# Fitting a nanobody to the helical face of an Acinetobacter toxin

The site on this Acinetobacter RelE/ParE family toxin posed a problem of mixed chemistry. Leucines, valines and isoleucines lay among glutamates and glutamines, so a binder had to cover nonpolar surface without stranding the polar groups beside it. All structures and binding effects described here were computed, and none was measured.

Target sequence: MNDTYQVVYSIEAEQDLVEILVYGIQTWGEVQAESFYLDMQSKIETLKTQPHRVCEKQLSNGRKVRDFMLLDTPYRAPFIIDQKKQQVIILRILRTERIFKD

Starting nanobody: QVQLVESGGGLVQAGGSLRLSCAASGFTDGQYITWWYRQAPGKEREWVAAIENVGGQTWYADSVKGRFTISRDNAKNTVYLQMNSLKPEDTAVYYCNVYQISRTGPLSSYWGQGTQVTVSA

Computed backbone of the complex, before any changes:
């Protein structure tokens, strides 16, 4: 039996989404920016099921996160799992080369 | 249901000013980004300015910087575009668009009907 998790974006990840959308509209126009945003969000939504498939890694401050690479995009989404609430919490949405800091 | 109503368009001489309004209703709590776009006859729609409801950060296209100001009245749930030093090339139908960004759901997008701005030489 596979549990379903609610995917929730942190305030910081929400702001990252704003910046990604604005950058896309400025760069490609609204149609392509909307399409890219929805595609990226669709990939993040796959974490509703089996989010433990993404292994934990330890940050330099000792915290553990799971670093979900968004295939065919230049972004990754570090997240944590709250088992009590059955939530996947997206911490940030970052360009792949950017170092995540809490 | 979400509704956006633009107003404030009209005919004005070059160098003049207009203020457009985008009145929103039916939105729930959350983060919204309101955009003004314009489309001149025979041209592709282009973004003009944007404002987010949280923090009030703004963005402007290079073609309007220093002439246009986007602002928000939270009490009226209305976004304004103050257009100064208007030029004939500003002639277009102006549309407001709102993206709703949700911490738990998909991106939503809403468009108004448009308001005509005509700037005569």
């Amino acid at each position: 039996m596979n549990d379903t998790y609610q995917v929730v974006y942190s305030i910081e990840a929400e702001q990252d989404l704003v910046e990604i959308l604005v950058y896309g509209i400025q760069t490609w126009g609204e149609v392509q920016a909307e399409s890219f945003y929805l595609d990226m969000q669709s990939k993040i939504e796959t974490l509703k099921t089996q989010p433990h498939r993404v292994c934990e890694k330890q940050l330099s401050n000792g915290r553990k996160v799971r670093d979900f690479m968004l295939l065919d995009t230049p972004y990754r989404a570090p997240f944590i799992i709250d088992q009590k609430k059955q939530q996947v919490i997206i911490l940030r949405i970052l360009r792949t080369e950017r170092i995540f800091k809490d | 249901q979400v509704q956006l109503v633009e107003s404030g368009g009209g005919l004005v001489q070059a160098g003049g000013s207009l203020r457009l309004s985008c009145a929103a209703s039916g939105f729930t709590d959350g983060q919204y980004i309101t955009w003004w776009y314009r489309q001149a006859p025979g041209k592709e729609r282009e973004w003009v300015a944007a404002i987010e409801n949280v923090g009030g950060q703004t963005w402007y296209a290079d073609s309007v910087k220093g002439r246009f100001t986007i602002s928000r009245d939270n009490a009226k749930n209305t976004v304004y575009l103050q257009m100064n030093s208007l030029k004939p090339e500003d002639t277009a139908v102006y549309y407001c668009n709102v993206y709703q960004i949700s911490r738990t759901g998909p991106l939503s997008s809403y468009w108004g009907q448009g308001t005509q701005v005509t700037v005569s030489a």

Numbering is sequential along each chain and follows no antibody scheme. Initially, binder I33, W35, W59, Y99, I101 and L107 covered a nonpolar strip formed by target L17, V18, L21, V22, I25 and Y37. Binder Q31 hydrogen-bonded to target Q15, and R103, in CDR3, paired with the target strand at Y9. Each trial mutated the parent sequence, meaning the best design up to that point.

## 1. E52S and L107I

With E52S and L107I, predicted binding suffered. In CDR2, serine only grazed target V18, much as glutamate had. In CDR3, isoleucine still lay against target L21 and Y37 but lost leucine's backbone hydrogen bond to Q41, perhaps because branching near the backbone shifted the loop. Hydrogen bonds to target Q15 and Y9 also disappeared, although others formed to E19 and E30. The parent sequence stayed.

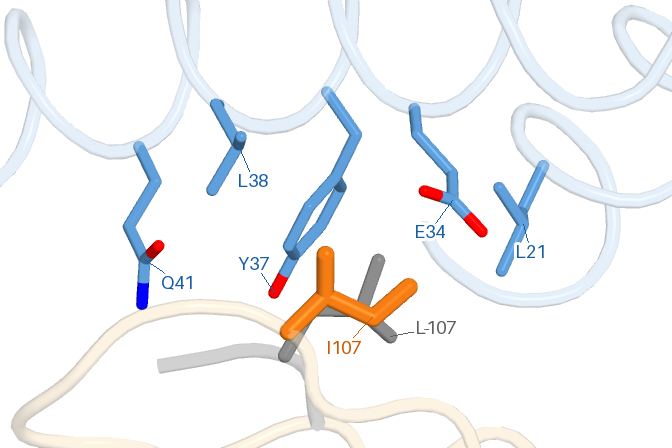
L107I near target L21, Y37 and Q41, with the old side chain gray, the new one orange and target residues blue. The close-ups each come from a single predicted structure, whose polar contacts are dashed; the text follows the consensus of the predictions, so the two can differ.

## 2. I33V and L107D

In the I33V and L107D variant, the predicted bond with the target was far weaker than in the parent sequence. Binder I33, in CDR1, had covered target V18, and L107 had covered L21 and Y37. No reliable pose emerged, and both mutations were dropped. Burying aspartate against nonpolar side chains was a plausible cost.

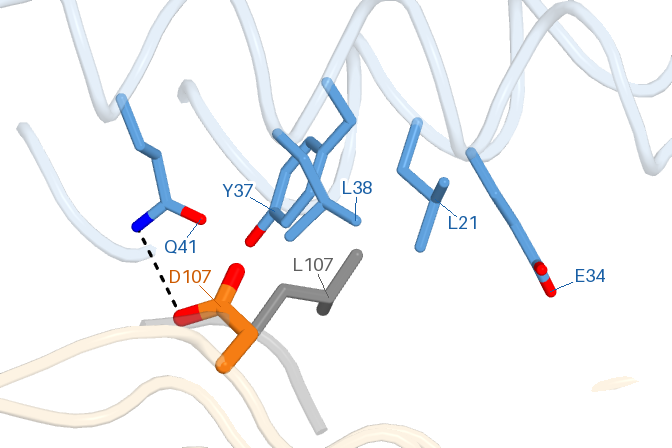
L107D with target L21, Y37 and Q41.

## 3. E52L, R103I and L107F

Carrying E52L, R103I and L107F, the binder was essentially unchanged in predicted binding. L52 settled onto target V18, and F107 extended leucine's reach to E34 and L38 while losing its bond to Q41. I103 gave up the pairing with target Y9 but bonded to Q41, and binder Q31 lost its contacts. Added nonpolar coverage may have offset these losses. The parent sequence was retained.

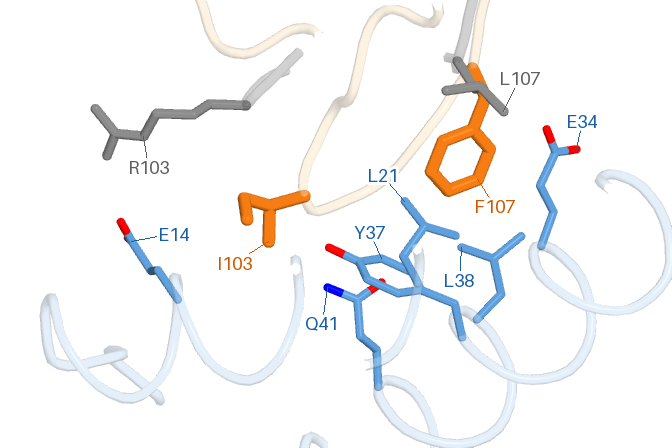
L107F and R103I with target E14, L21, Y37 and L38, the old binder laid onto the new pose.

## 4. I33D, R103E and S109D

With I33D, R103E and S109D, the binder was expected to bind far less avidly, and it could not be placed with confidence. The original residues had lain beside target V18, E14 and E34, respectively. Acids there would face a nonpolar side chain or a like charge, which probably hindered binding. None was kept.

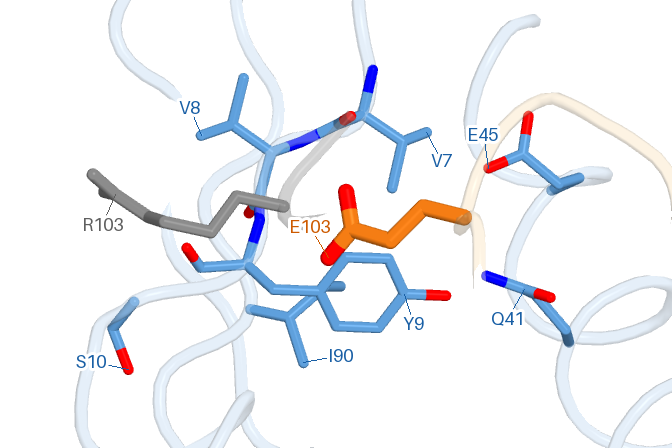
R103E near target Y9, Q41 and E45, the variant laid onto the earlier design's pose.

## 5. Y99A and R103K

The Y99A and R103K variant was predicted to be a far weaker binder than the parent sequence and was discarded. No dependable pose was found. Binder Y99, in CDR3, had covered target L21 and I25 and hydrogen-bonded to E34, roles alanine could hardly fill. Lysine preserved the charge at 103, but its own effect was unresolved.

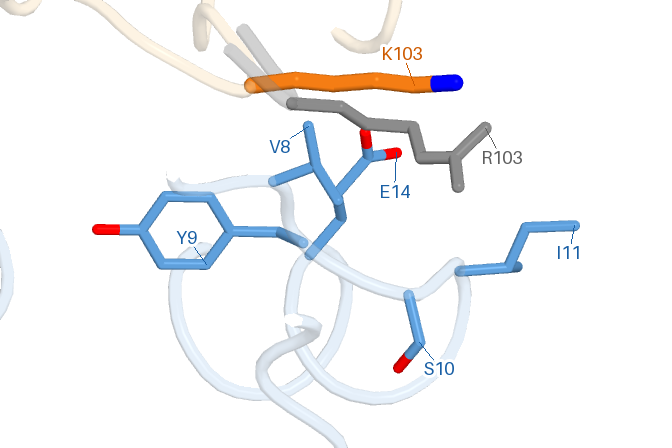
R103K with target Y9, S10 and E14.

## 6. Y99D, R103Y and L107S

On the matter of Y99D, R103Y and L107S, predicted binding declined. The nanobody adopted a different pose, with Y103 hydrogen-bonded to target Q41 and S42, while D99 and S107 merely brushed T49 and K48. Removing both side chains that had covered target L21 may have unseated CDR3. The parent sequence stood.

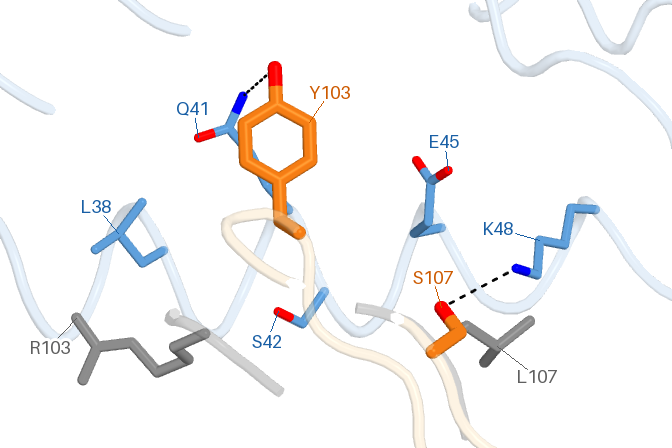
R103Y and L107S with target Q41, S42 and K48, the old binder laid onto the new pose.

## 7. T28S and Y99H

In the T28S and Y99H variant, the modelled bond with the target was stronger than in the parent sequence. Histidine gave up target I25 but kept the contact with L21 and the hydrogen bond to E34. Binder R103 gained packing against target Y9, and W111 against E30. A smaller polar ring may have suited this boundary between nonpolar and acidic surface. Position 28 made no lasting contact before or after, but its effect was not separated. Both mutations entered the parent sequence.

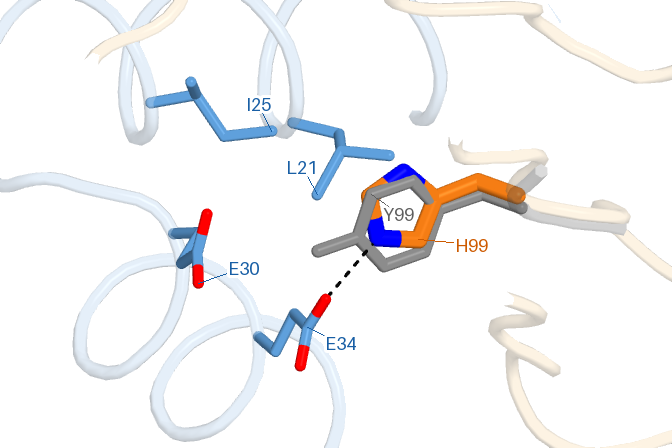
Y99H with target L21, I25 and E34.

## 8. W59I and R103W

Carrying W59I and R103W, the binder was greatly impaired in predicted binding. Position 59, in CDR2, moved from target V22 to Q26. W103 spread across target Y9, E14, L17, V18 and Y37 but lost the strand pairing, and binder Q31 left E14 and V18. The broad new contact apparently could not repay these losses, and the pair was dropped.

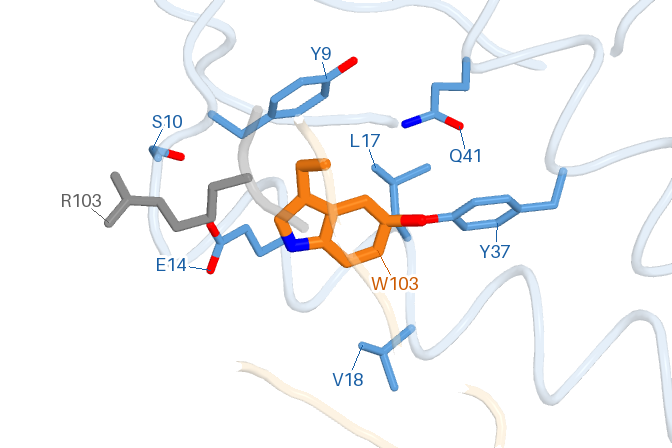
R103W with target Y9, E14, L17, V18 and Y37.

## 9. I33V and R103N

With I33V and R103N, the binder was predicted to hold the target less avidly. Valine still covered target V18. Asparagine touched Y9 but lacked arginine's hydrogen bonds to that strand and its contacts with S10 and E14, making position 103 the likelier cause. The parent sequence was unchanged.

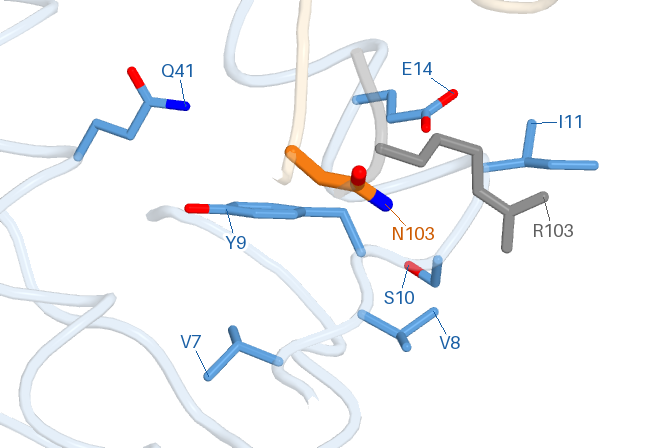
R103N with target Y9, S10 and E14.

## 10. R103K, T104A and L107I

The R103K, T104A and L107I variant was computed to be a much weaker binder than the parent sequence. K103 scarcely reached target Y9, A104 lost threonine's contact with V8, and I107 lost both L21 and the bond to Q41. These conservative mutations seemed to loosen CDR3 along its length, and none was kept.

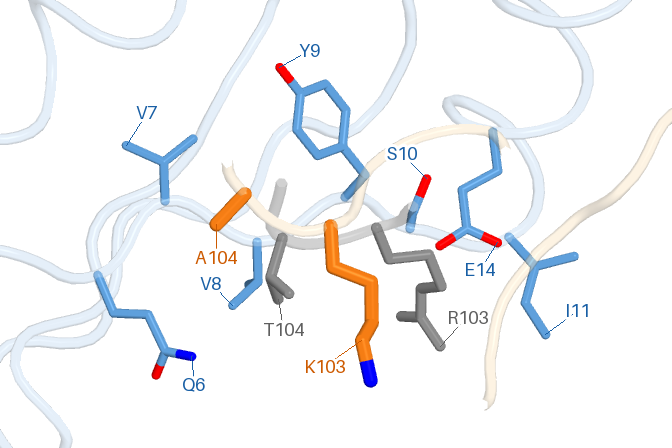
R103K and T104A with target V8, Y9 and E14.

## 11. G105K and L107Y

As for G105K and L107Y, predicted binding suffered badly. K105 lost glycine's backbone hydrogen bond to target Q41. Y107 left L21 and bonded to target E34, while binder H99 lost its own bond to that glutamate. The hydroxyl may have competed with H99, or the loop may have needed glycine's flexibility. Both mutations were set aside.

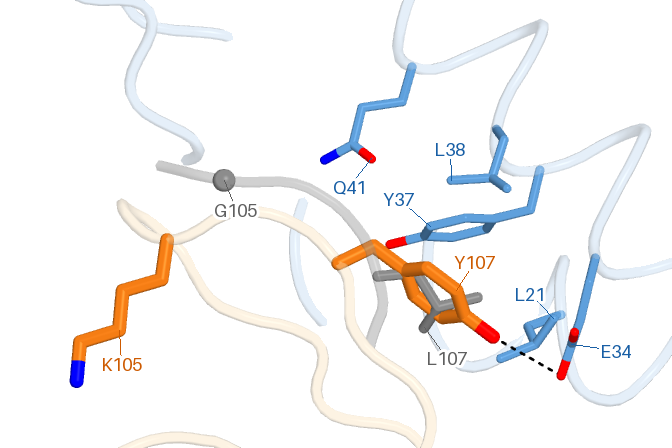
L107Y and G105K with target L21, E34, Y37 and Q41.

## 12. E52H, W59N and I101M

In the E52H, W59N and I101M variant, the predicted bond was far weaker than in the parent sequence. H52 gained packing on target V18, but N59 only skimmed V22, and M101, in CDR3, exchanged L17 for Y37. Binder R103 traded its Y9 pairing for a salt bridge to E14. Poorer coverage of the nonpolar strip probably contributed. The parent sequence remained.

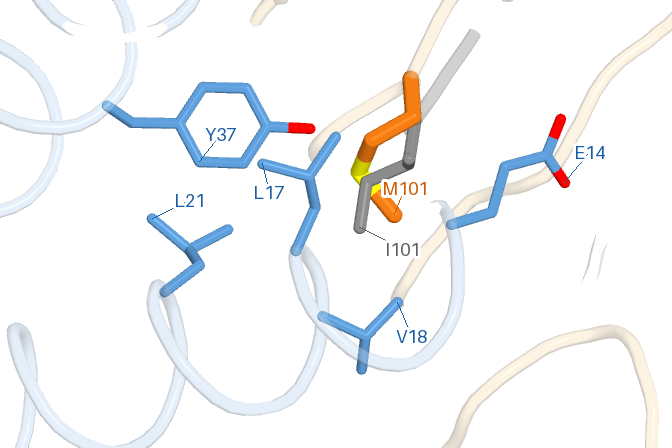
I101M with target L17, V18 and Y37.

## 13. Q31R and P106V

Carrying Q31R and P106V, the binder was improved in predicted binding. In CDR1, glutamine had simply rested on target E14 and V18. Arginine formed a salt bridge with E14 and hydrogen-bonded to Q15 and the I11 backbone, suggesting that its length and charge suited this polar end of the helix. V106, like proline, hardly touched the target, though the CDR3 backbone gained a bond to target Y37 and lost one to Q41. Credit could not be divided, and both mutations were carried forward.

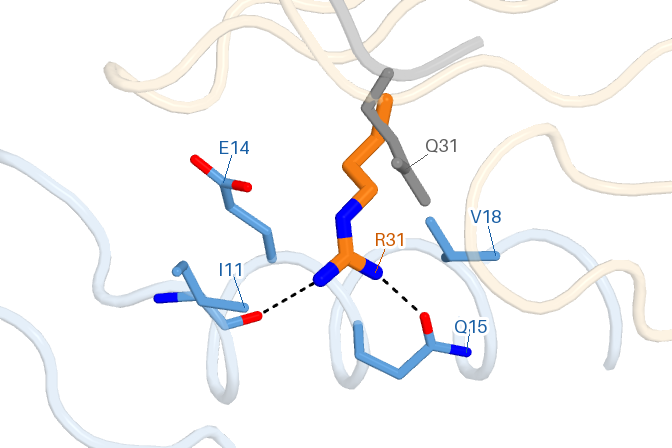
Q31R with target I11, E14 and Q15.

## 14. I33V, G55E and Q100H

With I33V, G55E and Q100H, the binder was expected to bind more avidly. V33 maintained the contact with target V18, and E55, in CDR2, reached Q15, which glycine had not. Position 100 stayed clear of the target. Backbone bonds from binder R103 to target Y9 and from G105 to Q41 were lost, so the contacts did not clearly explain the gain. All three mutations joined the parent sequence.

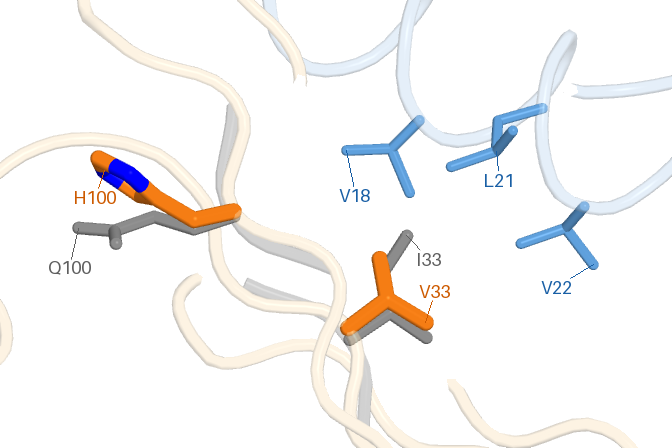
I33V and Q100H with target V18, L21 and V22.

## 15. E55Q and V106T

The E55Q and V106T variant was predicted to bind about as well as the parent sequence, which was retained. Q55 lay against target Q15 as glutamate had, and T106 grazed Q41 as valine had. This suggested that the charge at 55 mattered little.

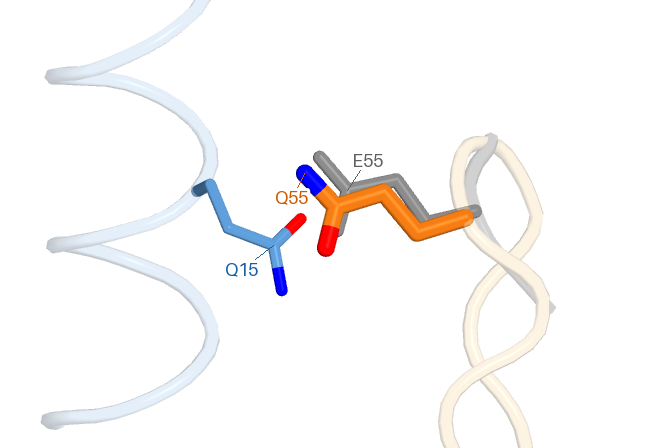
E55Q beside target Q15.

## 16. R31L and G105S

For R31L and G105S, predicted binding fell sharply. Leucine retained packing on target E14 and V18 but lost arginine's salt bridge and hydrogen bonds. S105 kept the backbone bond to target Y37 and added contacts with Y9 and Q41. The polar losses at 31 were the more visible explanation, although serine might also have strained the loop. Neither mutation was kept.

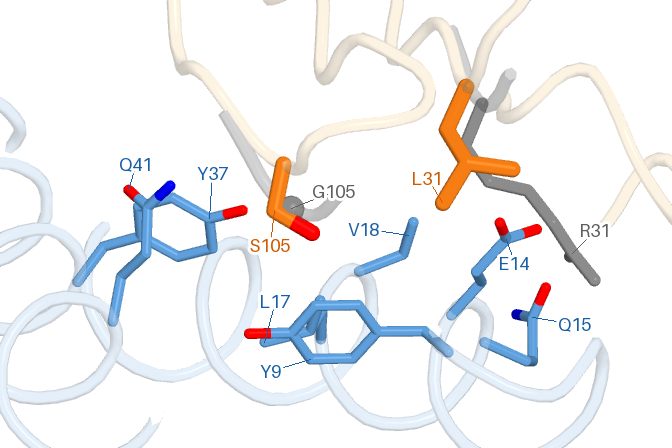
R31L and G105S with target E14, Q15, Y37 and Q41.

## 17. R103P and G105T

In the R103P and G105T variant, the modelled bond was much weaker than in the parent sequence. Proline touched target Y9 but lost the salt bridge that R103 by then made with E14. T105 bonded to target Q41 instead of Y37, and binder I101 slipped off L17 and Y37. Two conformationally restricted residues may have distorted CDR3. Both were dropped.

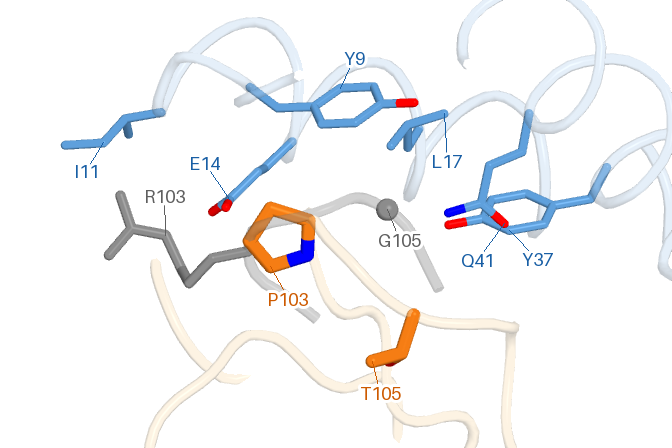
R103P and G105T with target Y9, E14, Y37 and Q41.

## 18. E52Q and I101S

Carrying E52Q and I101S, the binder was severely impaired in predicted binding. Q52 stayed on target V18 and added a hydrogen bond to Q15. S101 bonded to target Y37 but surrendered isoleucine's packing on L17, V18 and Y37, and binder V33 also left V18. The new hydrogen bonds apparently could not replace that nonpolar burial, and the parent sequence stayed.

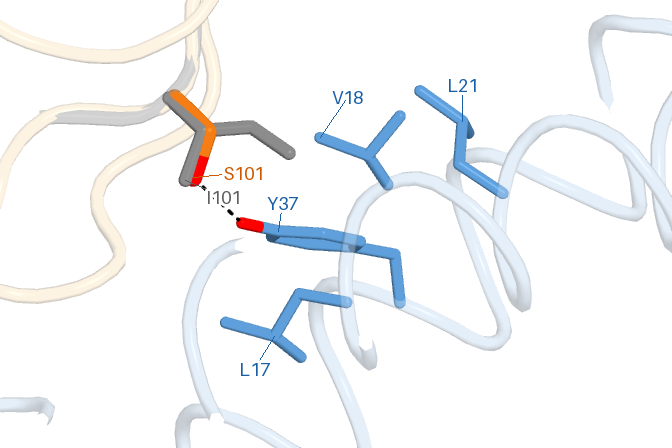
I101S with target L17, V18 and Y37.

## What the predictions favored

The best design came from trial 14 and carried T28S, Q31R, I33V, G55E, Y99H, Q100H and P106V. It was predicted to bind far better than the starting nanobody, with a confidently modelled interface.

Final sequence: QVQLVESGGGLVQAGGSLRLSCAASGFSDGRYVTWWYRQAPGKEREWVAAIENVEGQTWYADSVKGRFTISRDNAKNTVYLQMNSLKPEDTAVYYCNVHHISRTGVLSSYWGQGTQVTVSA

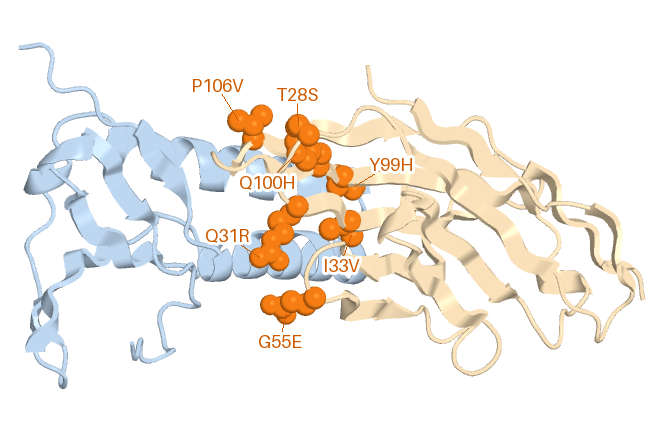
The whole final complex, with the target pale blue, the binder pale orange and side chains that differ from the start as orange spheres.

Because mutations were made in groups, the preferences of individual positions remained inferences. The predictions favored a nonpolar center, with binder valine or isoleucine at 33 on target V18, W35 and W59 on V22, I101 on L17, V18 and Y37, and L107 on L21 and Y37. Phenylalanine at 107 was tolerated in one combination.

Around that center, they favored partners for the target's glutamates: binder R31 and R103 at E14, H99 at E34 and framework R45 at E30. Position 103 accepted isoleucine in one combination, and its pairing with target Y9 proved dispensable. Binder 55 took glutamate or glutamine beside target Q15.

The predictions argued against acids or small polar residues over the nonpolar strip, and against removing the ring at 99. Every variant that replaced binder W59, I101 or G105 was predicted to bind far worse, so those residues were best preserved.